Interviewer: What is the target?

Designer: A histidine kinase from Streptosporangiaceae, possibly just one domain of it. The binder is a 78-residue minibinder.

Interviewer: Here are the sequences.

Target: MDVSDLMVEQVMSRTLVTVTPEESPLIAWEIMRRAGIHHLPVVEDGGSLRGVLSRADLAATWSGGPAEQSRVRVGALLSGQDCPYVPPDARLADAAAAMLRAGTDAIPVVRADTVPVLGQGGIVVGMVTATDVLRAVAGQISVEEGPSETMTGMFRLVPVLPHAPQE

Starting binder: GKDEDEYKSFDFEKEFPLDEFDEAFDFFEKILKELKKAAKKGLDVLLNAYMDHEDKKFRFRVRQRGRPDRKRRRRRRQ

This is the structural model for those sequences.
């Protein structure tokens, strides 16, 4: 397959780990460490992108004492500048160019899906990284397997009805 | 009947007391590994992790995102 024909959605990770702007930087750090990721999308409850937090951003803000660190929220660590992103149907080369222009190794994938009542912008549907680009160039694109071969029963999740705790 | 009526999304939370920090993140690693397997089968899954400051608990919320029926109609000729 020619790499120039790949779209971002064919290469990106579809398992997203995100935090809200209200989250603690210490929790964000632990999430990144445990998930093995270096960039963490910060999203509102509806999935709207607020920014991307890097491990470098966290390291740069840890100069204060423990008390100051406990008061800082992830949202306060985000740049005031617009966060670069690409749509799912962008070409992989466009995502690579966006990484180069922004000086970053990871770009969020955002589907332009506006709900006029709730808000603006799109929904974060994935992340594409420099490693994803390299994997594609190296011809190491995984083809999805059939539905039954790797699925475990651990994902037989039932809907959870919201219910206030009884007192 | 139609598959739309039988298709159920999931949305659940798992919570841990703050003094079970290591247990909470051991669970996080296990569930993330299983969610990656589901993603290889074409399921879009969102894992949110946050601390509930009012209840002083760690919460991990897993939600299904995306429906299979949107993938082919978005490439029509317009």
């Amino acid at each position: 397959m020619d790499v120039s024909d790949l779209m971002v959605e064919q290469v990106m990770s579809r398992t997203l780990v995100t935090v809200t702007p209200e989250e603690s930087p210490l929790i964000a750090w632990e999430i990144m460490r445990r998930a093995g990721i270096h960039h963490l999308p910060v999203v509102e409850d509806g999935g709207s992108l607020r920014g991307v937090l890097s491990r470098a951003d966290l390291a740069a803000t840890w100069s204060g004492g423990p008390a100051e660190q406990s008061r800082v929220r992830v949202g306060a660590l985000l740049s005031g500048q617009d966060c670069p992103y690409v749509p799912p149907d962008a070409r992989l080369a466009d995502a690579a160019a966006a990484m180069l222009r922004a000086g970053t190794d990871a770009i969020p994938v955002v589907r332009a899906d506006t709900v006029p009542v709730l808000g603006q912008g799109g929904i974060v549907v994935g992340m594409v990284t420099a490693t994803d680009v390299l994997r594609a160039v190296a011809g190491q694109i995984s083809v999805e397997e059939g539905p039954s071969e790797t699925m475990t029963g651990m994902f037989r999740l039932v809907p959870v009805l919201p219910h206030a705790p009884q007192e | 009947g139609k598959d739309e009526d039988e298709y159920k999304s999931f949305d659940f939370e798992k919570e841990f007391p703050l003094d079970e920090f290591d247990e909470a993140f051991d669970f996080f690693e296990k569930i993330l590994k299983e969610l990656k397997k589901a993603a290889k089968k074409g399921l879009d899954v969102l894992l949110n992790a946050y601390m509930d400051h009012e209840d002083k608990k760690f919460r991990f919320r897993v939600r299904q995102r995306g429906r299979p029926d949107r993938k082919r109609r978005r490439r029509r000729r317009q």

Where is the site?

Designer: It spans the target's strand at T15 to V19, a helix carrying I27, I31 and R34, and nearby loops. The starting binder has no reliable placement on it. Every structure here is computed, and each effect on binding is a model's judgment of the interface, not a measurement. Each step alters the template, meaning the best design so far, and is compared with it.

Interviewer: What does K41->E + V45->P do?

Designer: Predicted binding is weaker, so the template stays. Neither version docks convincingly, leaving no contacts to explain it. Binder position 45 is in a strand, though, where proline would remove a backbone hydrogen bond donor.

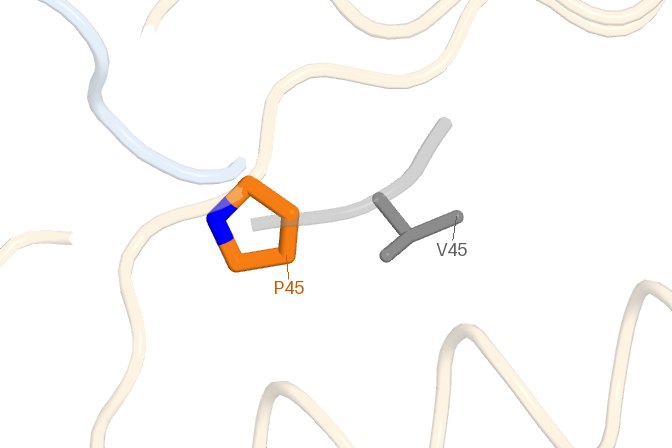
V45->P, with no target residue near enough to draw; in these close-ups old side chains are gray, new ones orange and target residues blue. Only one of the repeated predictions is pictured each time, with dashes for its possible hydrogen bonds; the text follows the consensus of the predictions, so the two can differ.

Interviewer: And A49->V + Y50->R, in the binder's second strand?

Designer: Predicted affinity is higher, and this becomes the template. A credible pose appears, with V49 hydrogen bonding backbone to backbone with target T18 and resting against target I31, while R50 forms a salt bridge with target D45. Valine suits strands and arginine complements the acid, so either or both may help.

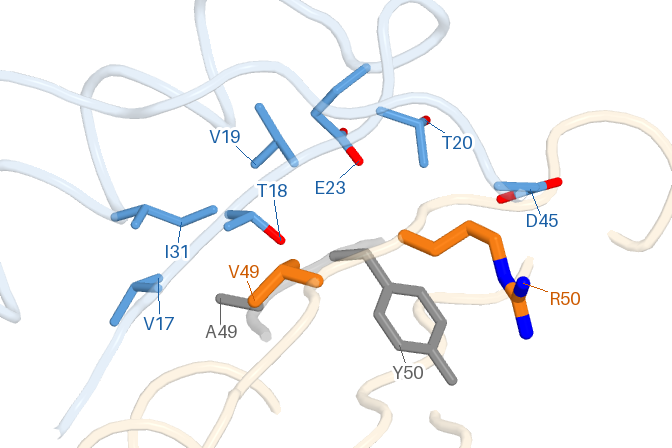
A49->V + Y50->R beside target T18, I31 and D45.

Interviewer: What about N48->W + M51->R?

Designer: That is expected to be a weaker binder. In the template, N48 hydrogen bonds to target T18, and the backbone of M51 to target E23. The variant has no dependable pose. Tryptophan may be a poor substitute for a small polar partner, but arginine could be responsible too.

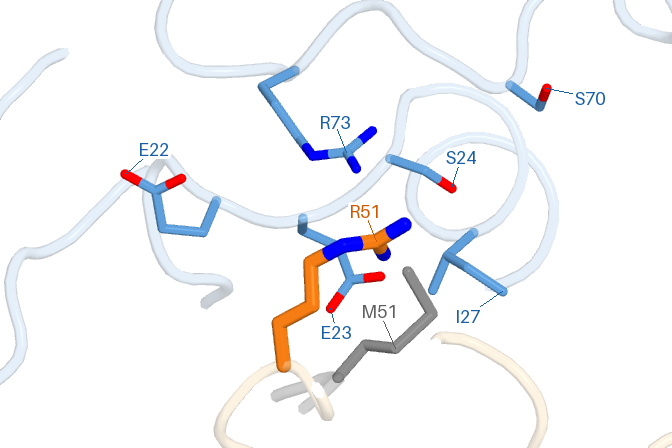
M51->R overlaid on the earlier pose, near target E22, E23, S24 and I27.

Interviewer: How does E34->L + M51->E fare?

Designer: Predicted binding is far stronger, and both replacements carry forward. E51 keeps the backbone bond to target E23, adds hydrogen bonds to the side chain and backbone of target S24, and lies against target I27. Those gains plausibly outweigh having the negative E23 nearby. Binder position 34 goes from grazing target L157 to no lasting contact. The pose also moves, bringing binder F21 onto target L26, so E51 cannot take sole credit.

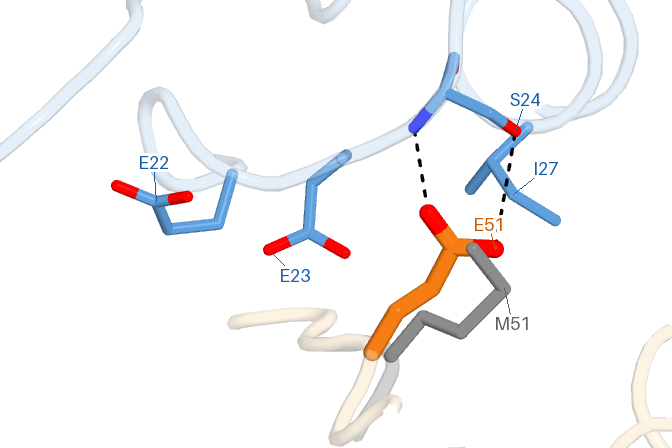
M51->E among target E22, E23, S24 and I27.

Interviewer: Take K37->E + A39->N, in the binder's second helix.

Designer: Predicted affinity drops. Position 37 has no stable target contact either way, while position 39 trades target R14 for T15. Binder L35 and D44 gain packing, but K36 leaves target T15 and V45 loses its backbone bond to target R14. I infer that loosening this end of the strand pairing is costly.

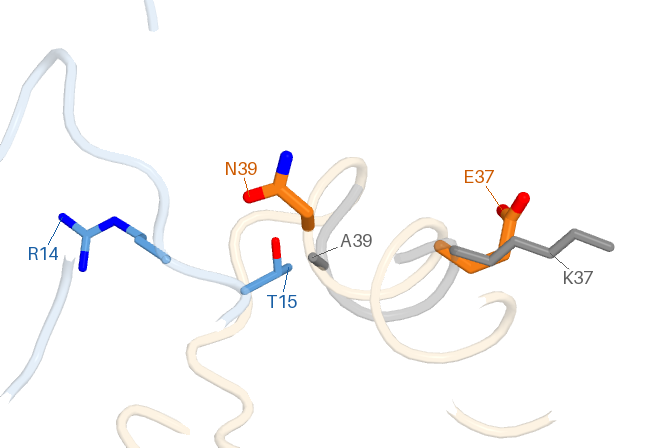
K37->E + A39->N with target R14 and T15.

Interviewer: What happens with A39->W + R65->H?

Designer: Predicted binding is much weaker, and the pose becomes uncertain. The template has A39 against target R14, and R65, in its third strand, against target V125. Both larger residues at 39 accompany setbacks, suggesting limited room, though neither is tested alone.

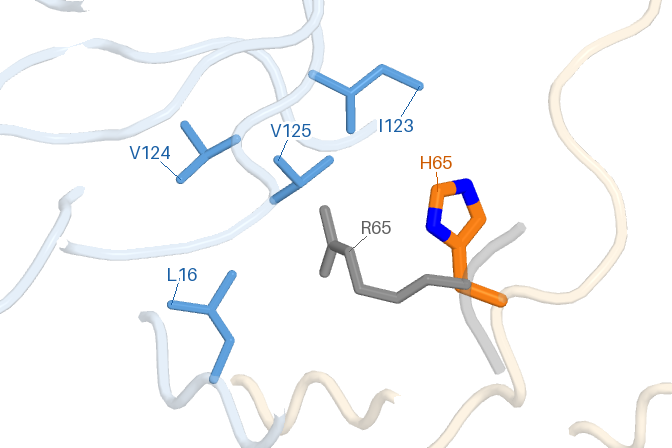
R65->H superimposed on the earlier pose, near target L16, I123, V124 and V125.

Interviewer: And D26->A + E29->Q?

Designer: Predicted affinity falls sharply. Both binder acids form salt bridges with target R34 in the template, and E29 also packs against it. With both charges gone, no trustworthy pose remains. R34 appears to need an acidic partner on this helix.

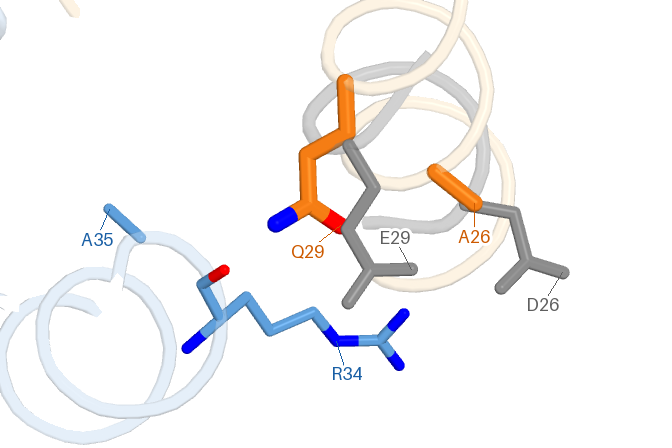
D26->A + E29->Q placed on the earlier pose, by target R34 and A35.

Interviewer: What comes of F25->W + L32->I?

Designer: It is expected to be a far weaker binder. W25 still covers target I27, E30, I31 and R34, but lacks the backbone bond F25 makes to R34. I32 meets target A35 just as leucine does. The binder shifts, with F21 leaving target L26 and V45 losing its backbone bonds to target R14 and L16. Altered bulk on the helix may be levering the strands apart.

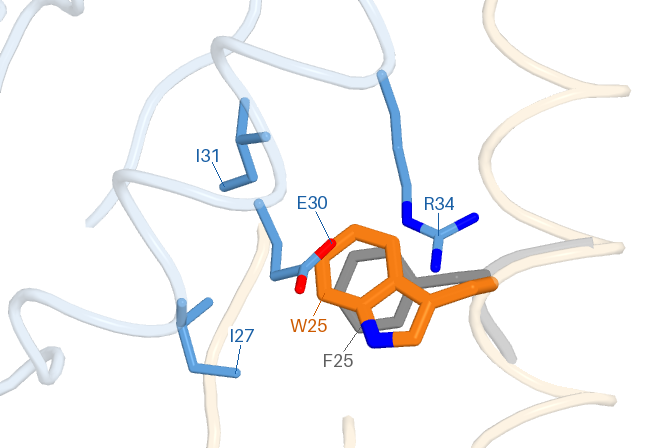
F25->W with target I27, E30, I31 and R34, the old binder overlaid on the new pose.

Interviewer: How about F21->L + E51->A?

Designer: Predicted binding weakens greatly. Binder F21 reaches target L26, I27 and E30, whereas leucine reaches only I27. A51 retains the backbone bond to target E23 but gives up S24 and I27. As the pose moves, binder K36 and L46 also lose packing. Removing the like charge beside E23 apparently cannot make up for all this.

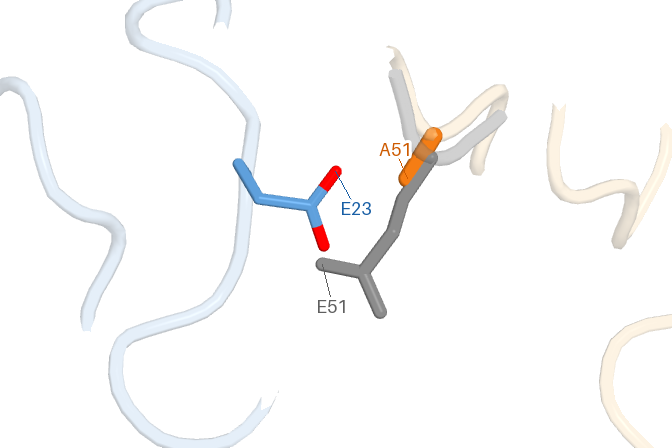
E51->A near target E23, with the old binder laid over the new pose.

Interviewer: What about F25->D + V49->N?

Designer: Predicted affinity is far lower, with no convincing placement. Binder F25 and V49 both lie against target I31 in the template. Polar side chains probably cover that hydrophobic surface poorly, and aspartate at 25 could also repel target E30.

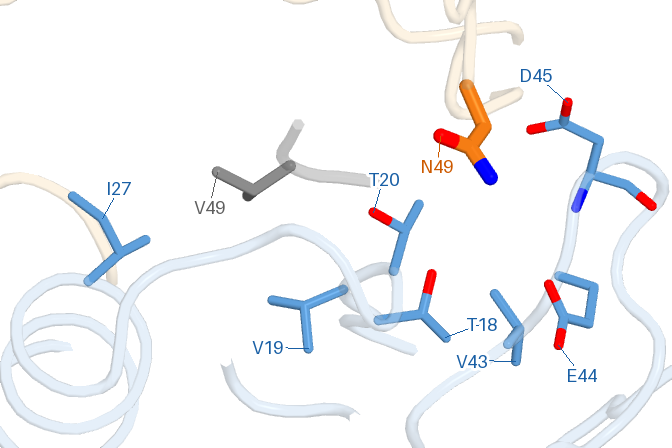
V49->N set on the earlier pose, near target T18, V19, T20 and I27.

Interviewer: And E51->D + R63->Q?

Designer: Predicted binding is again much weaker, and the docking is unresolved. Binder R63 has no persistent target contact, which draws suspicion to position 51. Aspartate keeps the charge near target E23 but may be too short to engage S24 and I27. An effect of Q63 on the fold remains possible.

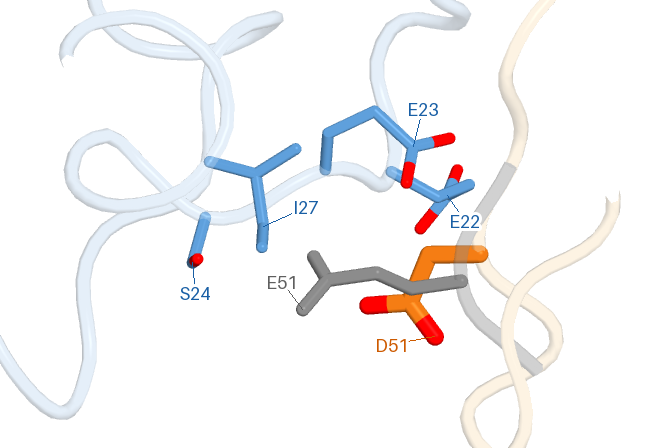
E51->D overlaid on the earlier pose, beside target E23, S24 and I27.

Interviewer: What does F25->Q + L46->A give?

Designer: A design expected to be a much weaker binder, without a reliable pose. The template's F25 lies on the target helix, and its L46 on target L16 and T18. One turns polar and the other shrinks, so hydrophobic contact is probably lost on both helix and strand.

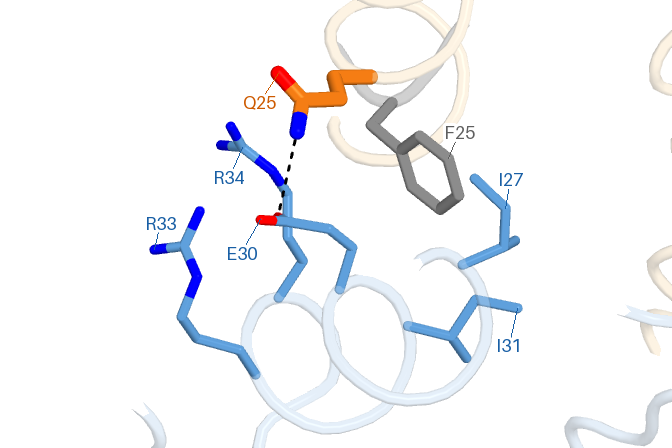
F25->Q with target I27, E30, I31 and R34.

Interviewer: And F25->M + L35->A?

Designer: Predicted affinity rises, making this the template. Of phenylalanine's partners, M25 keeps only target R34, while binder position 35 exchanges a backbone bond to target T15 for packing on it. In the shifted pose, binder D44 gains packing on target R14, but F21, K36 and L46 each lose some. These contacts don't explain the gain. Methionine is nonpolar and flexible, which may let it fit where tryptophan, aspartate and glutamine seem not to, but A35 could matter as much.

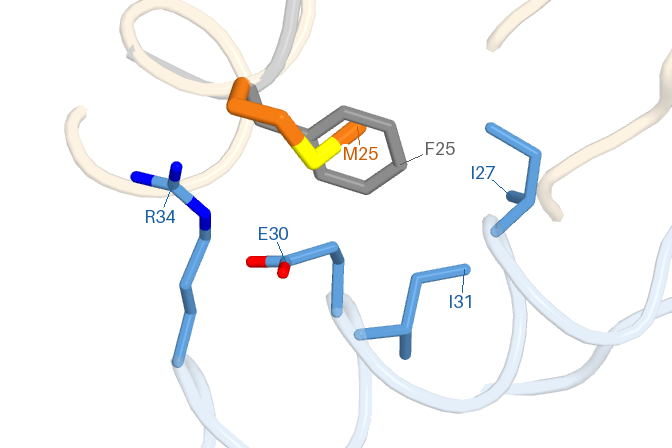
F25->M facing target I27, E30, I31 and R34.

Interviewer: What about F10->Y + D11->E, in the binder's first strand?

Designer: Predicted binding is essentially unchanged, so the template stays. Neither original residue holds onto the target. With a shift in pose, Y10 meets target P159, L161, P162 and H163 and hydrogen bonds to the L161 backbone, while E11 brushes target A164. That terminal stretch may be too mobile to reward contact.

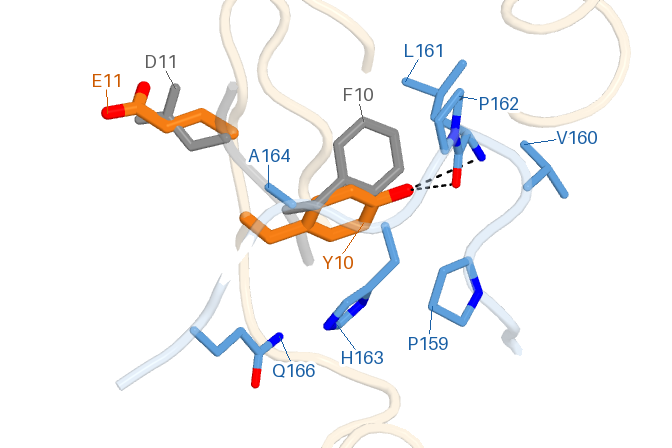
F10->Y + D11->E by target P159 to A164, the old binder superimposed on the new pose.

Interviewer: How does K2->L + N48->S turn out?

Designer: Predicted affinity is much lower. S48 hydrogen bonds to target T18 just as asparagine does, and binder position 2 stays off the interface. The pose moves, with binder M25 gaining target I27 and D26 bridging to target R34, while binder R67 leaves target R14 and R65 moves away from the like-charged target R111. Nothing there clearly accounts for so large a drop.

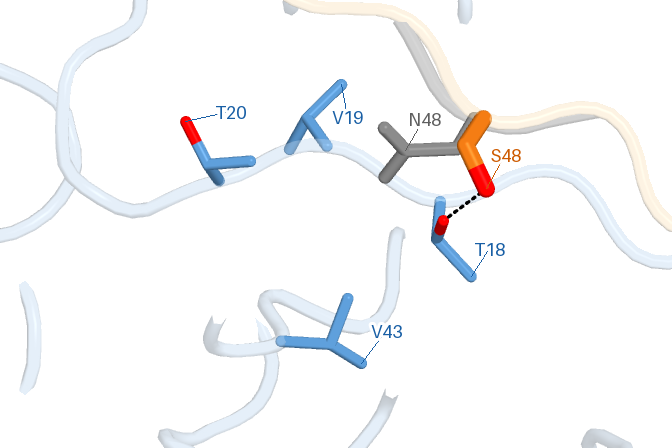
N48->S near target T18, V19, T20 and V43.

Interviewer: And D11->E + F58->L?

Designer: This is expected to be a stronger binder, and it becomes the template. E11, like the aspartate, makes no steady contact. L58, in the third strand, sits against target I27 as phenylalanine does. Binder E51 regains packing on I27, while D44 and R67 lose theirs on target R14. The smaller leucine may leave room for E51, though the replacements aren't separated.

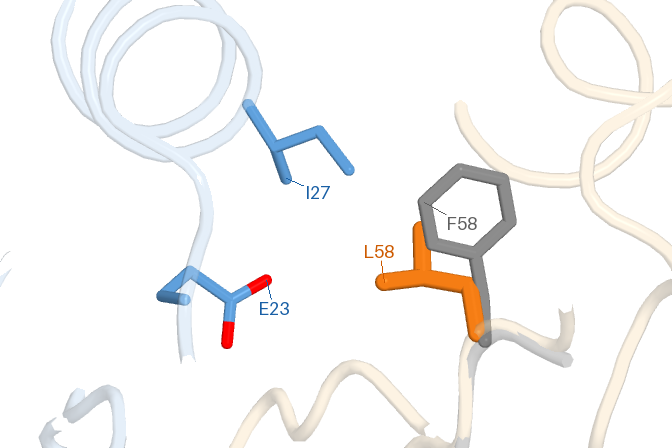
F58->L beside target E23 and I27.

Interviewer: Which design is best overall?

Designer: That one, with far stronger predicted binding than the start and a confidently modelled interface. It carries D11->E + F25->M + E34->L + L35->A + A49->V + Y50->R + M51->E + F58->L.

Its sequence is: GKDEDEYKSFEFEKEFPLDEFDEAMDFFEKILKLAKKAAKKGLDVLLNVREDHEDKKLRFRVRQRGRPDRKRRRRRRQ

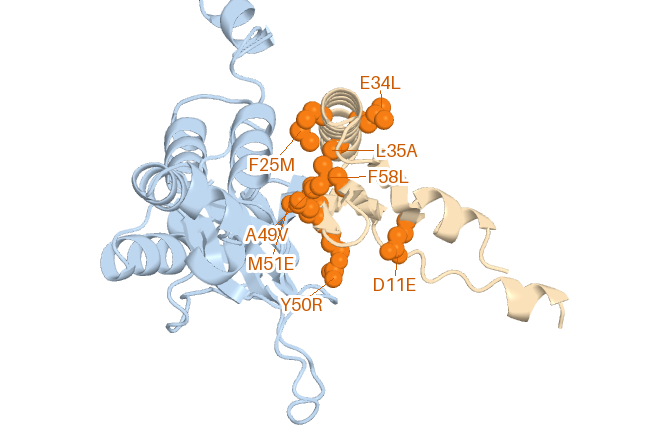
The whole final complex, with the target pale blue, the binder pale orange and side chains that differ from the start as orange spheres.

Interviewer: So what does this target want from a binder?

Designer: The predictions favor a strand whose backbone, at V45, L47 and V49, pairs with target R14, L16 and T18. Along it they favor hydrophobic L46 and V49, asparagine at 48 for target T18, arginine at 50 for target D45, and glutamate at 51 for target S24. At either end, binder D44 forms a salt bridge with target R14 and H53 hydrogen bonds to target E22 and R73.

They also favor nonpolar F21, M25, F28, L32 and L58 against the target helix from I27 to A35, an acid such as E29 for target R34, and alanines at 35 and 39 by target T15 and R14.

Since replacements come in pairs, the cautions are inferences. The predictions lean against proline in the pairing strand, polar residues at 25 or 49, tryptophan at 25, extra bulk at 39, shorter side chains at 21, 46, 48 or 51, and removing both acids facing target R34.